# Designing a minibinder against a phage major capsid protein

The target is a phage major capsid protein from unclassified Prolixibacteraceae.

Target sequence: MAITTTQVVQEYGAYYIDAGQNKKRILQQLSQGREIVNFATPIKTDDTIFRLANATFQSLVQPFQKAFTQKGGVAIVPKEIRQYRFKIDDEFMPDELYATWLGFLTANNVNRKDWPFVKWLVENYYKNQIDQDMELNEYYNGVYAAPEAGTAGANGTSMVGVKKLLQDGVDAGTMNYVDIEALDPSTIFDQVELFTDSIAEVYQGIKMNVFMSRKWYKKYMQDKRAQGFYQKTSDAQIDSRIDFTPLDVVPLASMVGTDDIFCTPKQNFLHISPATLTKNNFKMEEAKRAVAVMGDWSEGLGFGIDQIVWTNKAATGSASA

Starting binder: SRKLYPKIIQKYLKKWSKLVKKYKKNIDEENDDKYYKKFQDLQIKFLEKLIKAKKKEEEEKKS

All structures and binding outcomes here are computed predictions, not measurements.

## Design 1

Is R2L/Y36R/F39R bad news for binding? Yes, predicted binding falls sharply. In the binder's second helix, Y36 lies against target D47, F50 and R51 and hydrogen-bonds to D47 and the I49 backbone. Arginine keeps only the R51 contact, a plausible cause, although the other substitutions may contribute despite adding contacts.

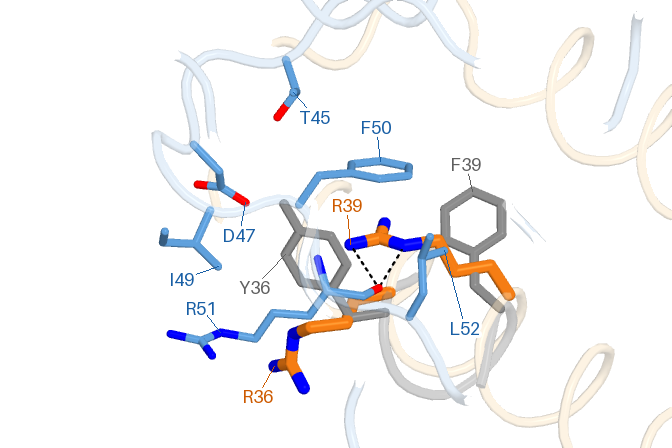
Y36R and F39R near target D47, F50, R51 and L52, with old side chains gray, new ones orange and target residues blue. These views use one predicted model apiece and draw its polar contacts as dashes; the text follows the consensus of the predictions, so the two can differ.

## Design 2

What does D33K/Q40E do to binding? It greatly impairs it in the model. Reversing the charge at binder position 33 removes a salt bridge to target R51. Glutamate at 40 loses glutamine's hydrogen bond to the target L52 backbone and its fit against A53. Either loss could be responsible.

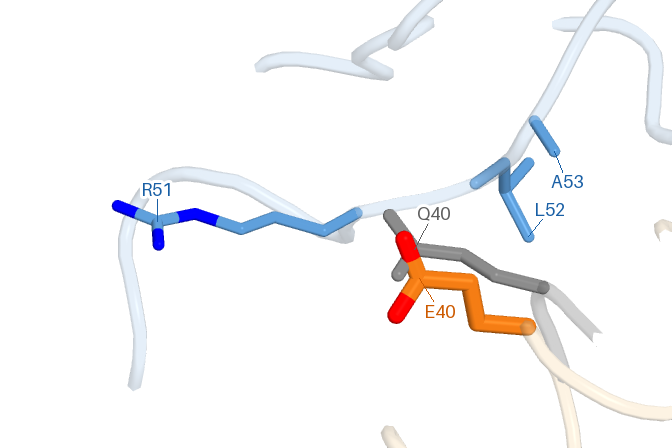
Q40E beside target R51, L52 and A53.

## Design 3

What is the expected effect of K24N/D32S? It should enhance binding. Binder N24, in the first helix, keeps lysine's hydrogen bond to the target P42 backbone and adds one to the K44 backbone. S32 replaces a like-charge encounter with target D47 by a hydrogen bond. Both may help, and this becomes the parent sequence.

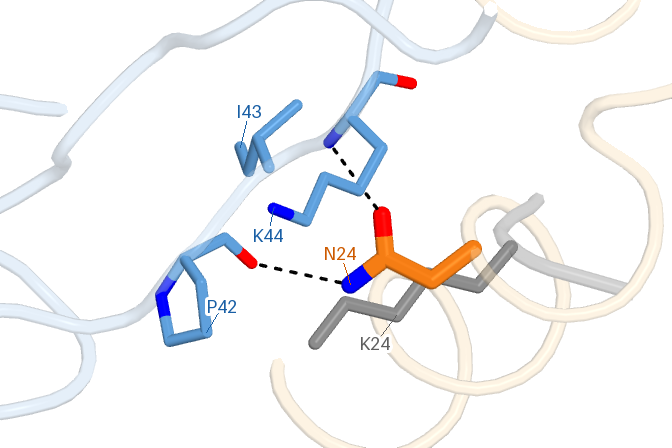
K24N beside target P42, I43 and K44.

## Design 4

Does P6I/L13F hurt binding? No, the prediction hardly moves. In the first helix, I6 meets target E201, while F13 extends leucine's contacts with target P265 and Q267 to I206, N268 and I308. The wider contact brings no evident gain, so the parent sequence stays.

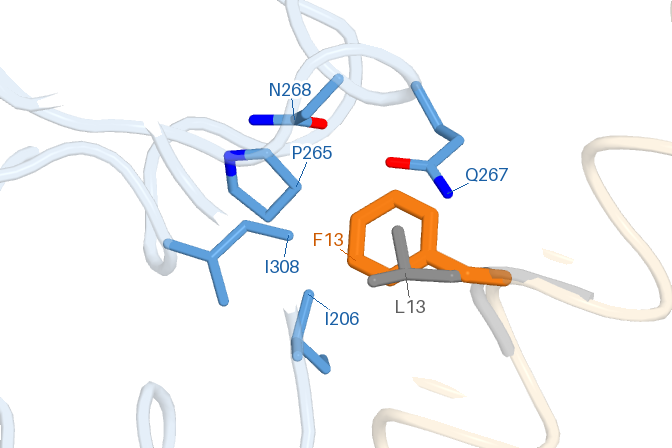
L13F among target I206, P265, Q267, N268 and I308.

## Design 5

How does R2K/K22E/I27L affect binding? Modelled binding is essentially unchanged, and nothing is kept. Binder position 2 loses a faint contact with target E201, position 22 has no lasting partner either way, and loop residue 27 still only grazes the target near A275.

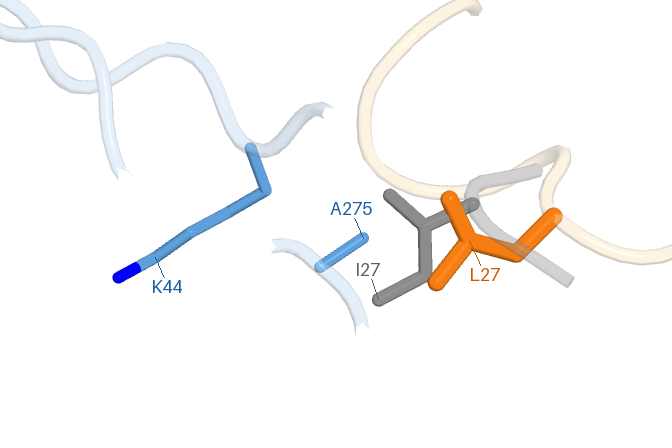
I27L near target K44 and A275.

## Design 6

What should we expect from L13Y/Y36R? Much weaker predicted binding. Binder Y13 keeps leucine's contacts and adds a hydrogen bond to target N268. R36 forms a salt bridge with target D47 but again loses F50 and the I49 backbone. Charge pairing seems a poor replacement for the ring, though Y13 may share the blame.

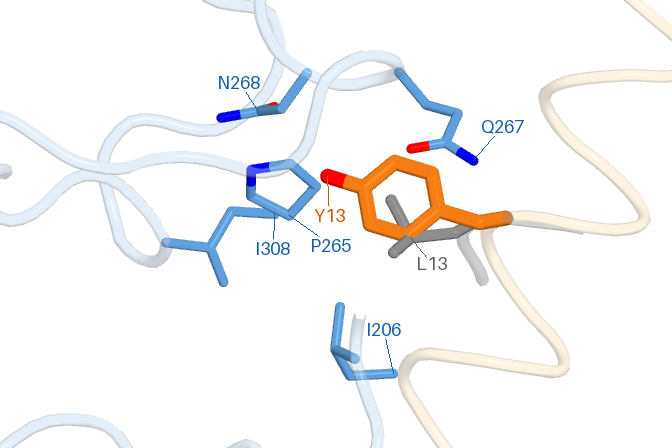
L13Y among target I206, P265, Q267, N268 and I308.

## Design 7

Is F46Y/L50I bad for binding? It is predicted to be neither good nor bad, and is set aside. In the second helix, Y46 loses phenylalanine's hydrophobic contacts with target I305 and I308, while position 50 stays marginal. Binder I51 gains contacts with target A55 and Q307, perhaps compensating.

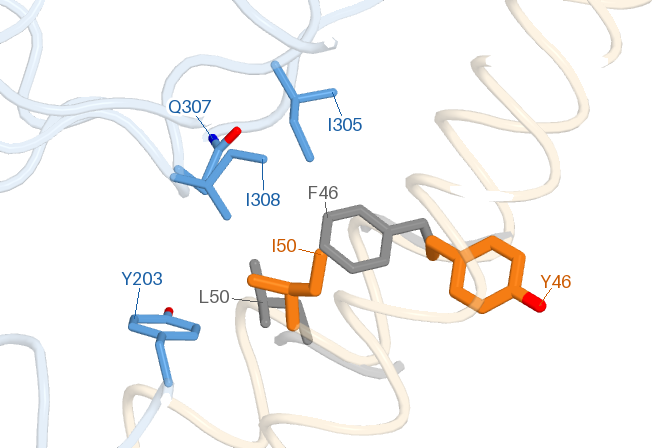
F46Y and L50I near target I305, Q307 and I308.

## Design 8

What does I51V/K55N do? It leaves computed binding about level, so the parent sequence stands. The smaller valine still reaches target F57 and V74, and asparagine gives up only lysine's slight brush with F57.

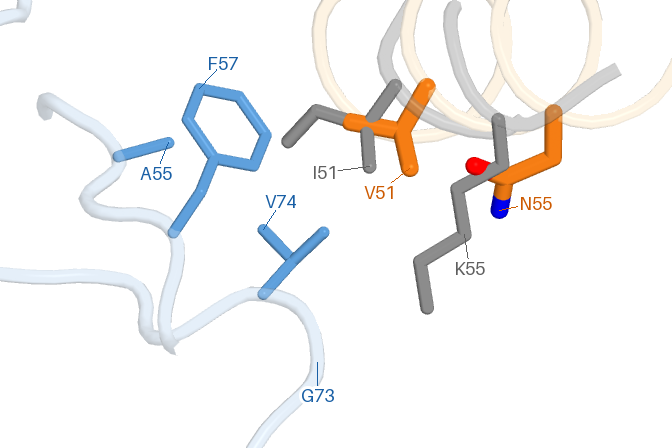
I51V and K55N near target F57 and V74.

## Design 9

What effect is expected of Y5R/F39Y? Little or none on predicted binding, and neither substitution is kept. Binder R5 loses a faint contact with target V202, and Y39 holds target F50 but not L52. Binder Y23 also loses target I43 and T45. The contacts do not explain why these losses cost so little.

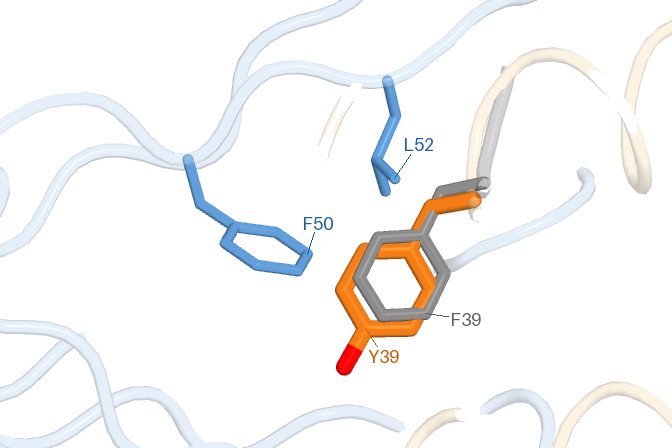
F39Y beside target F50 and L52.

## Design 10

Does L13V/Y36D/L47E harm binding? Yes, severely, according to the model. Binder V13 loses target P265, and D36 replaces tyrosine's network with a glancing contact to target R51. Binder E47 retains target A55 but loses N54, I305 and Q307. Shorter or charged side chains probably leave these surfaces poorly covered, but their effects cannot be separated.

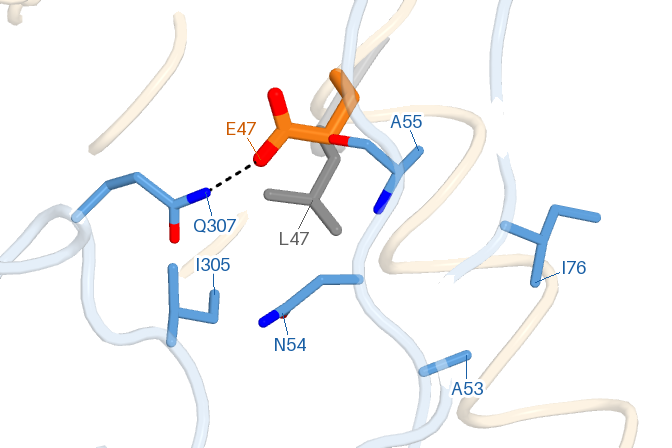
L47E near target N54, A55, I305 and Q307.

## Design 11

How does P6T/I9L/L47Y change binding? It strengthens it in the prediction. Binder T6 hydrogen-bonds to the target Q204 backbone, where proline made only light contact, and L9 adds target Y203 to its neighbors I206 and I308. Y47 preserves leucine's contacts and adds a hydrogen bond to the target A53 backbone. Binder R2 also engages target A200, E201 and V202. No substitution can take sole credit, and all three enter the parent sequence.

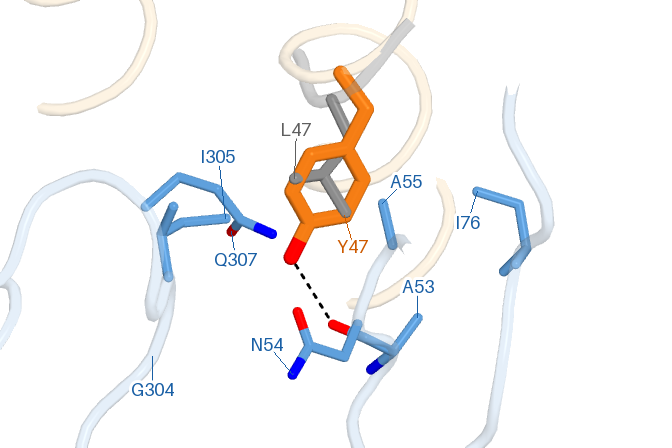
L47Y among target A53, N54, A55, I305 and Q307.

## Design 12

What is the likely effect of R2A/Q40M/I51Y? No appreciable change in predicted binding, so none is adopted. Binder A2 loses arginine's hydrogen bonds to target A200 and Q204. M40 loses a hydrogen bond, now to the target R51 backbone, but still covers L52 and A53, unlike the earlier glutamate. Y51 adds a hydrogen bond to the target G73 backbone, so gains and losses may cancel.

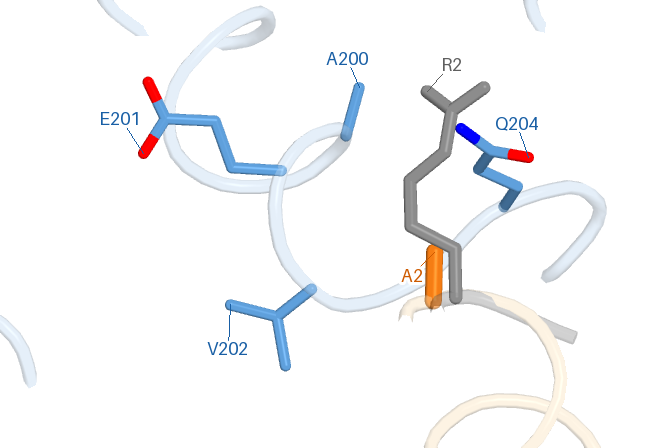
R2A near target A200, E201, V202 and Q204.

## Design 13

Is S17T/F39W/Q43L bad news? Yes, computed binding is far weaker. Binder position 17 still just skims target Q267, but W39 loses target L52, and L43 cannot make glutamine's hydrogen bonds to the target A53 and G304 backbones. Binder Q40 loses its hold too. Since Y39 lost L52 with little consequence, the missing hydrogen bonds or tryptophan's bulk seem likelier causes.

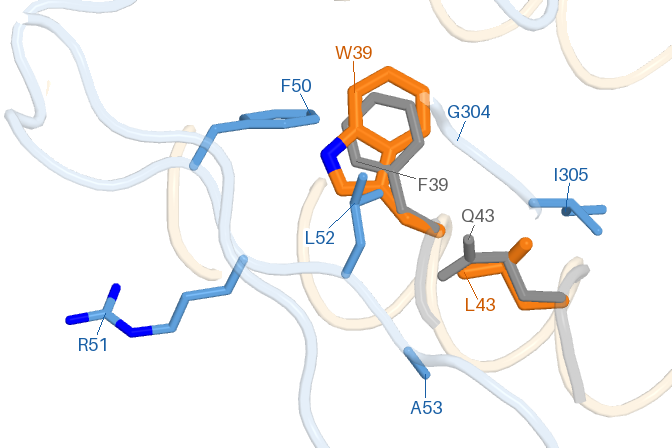
Q43L and F39W near target F50, L52, A53, G304 and I305.

## Design 14

What does R2A/Y5R do to binding? The model leaves it much the same, and the parent sequence is retained. Binder A2 again loses arginine's hydrogen bonds, while R5 rests against target V202 and Y203 as tyrosine did. This end of the first helix appears tolerant.

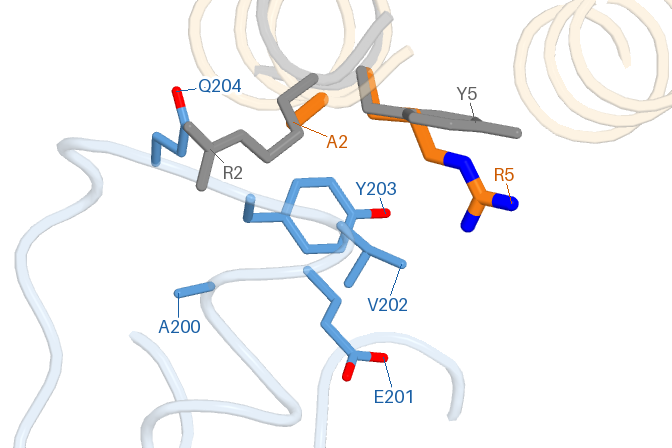
R2A and Y5R near target A200, E201, V202, Y203 and Q204.

## The resulting binder

Design 11 is the best overall, carrying P6T/I9L/K24N/D32S/L47Y. It is predicted to bind far better than the starting binder, with a confidently modelled interface.

Final binder: SRKLYTKILQKYLKKWSKLVKKYNKNIDEENSDKYYKKFQDLQIKFYEKLIKAKKKEEEEKKS

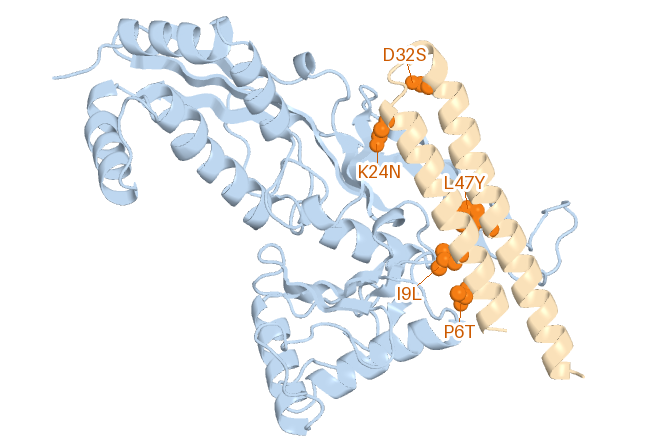
The final complex, with the target pale blue, the binder pale orange and side chains that differ from the start as orange spheres.

## What does this target want from a binder?

The predictions favor hydrophobic coverage combined with hydrogen bonds to the target's backbone. In the binder's second helix, that means tyrosine at 36 against target D47, I49, F50 and R51, glutamine at 43 bridging target A53 and G304, and tyrosine at 47 beside target A53 and I305. They also favor aspartate at 33 opposite target R51, a neutral hydrogen-bonding residue at 32, and an uncharged side chain at 40.

In the first helix, they favor threonine at 6 and asparagine at 24 for backbone hydrogen bonds, and leucine at 9 against target Y203, I206 and I308. Binder W16 and Y23 make broad aromatic contacts but were never varied. Positions 2, 5 and 51 appear forgiving.

The predictions argue against charged replacements for binder Y36, and more tentatively against lysine at 33, glutamate at 40 or 47, tryptophan at 39 and leucine at 43. Each appeared only alongside other substitutions, so its individual cost remains uncertain.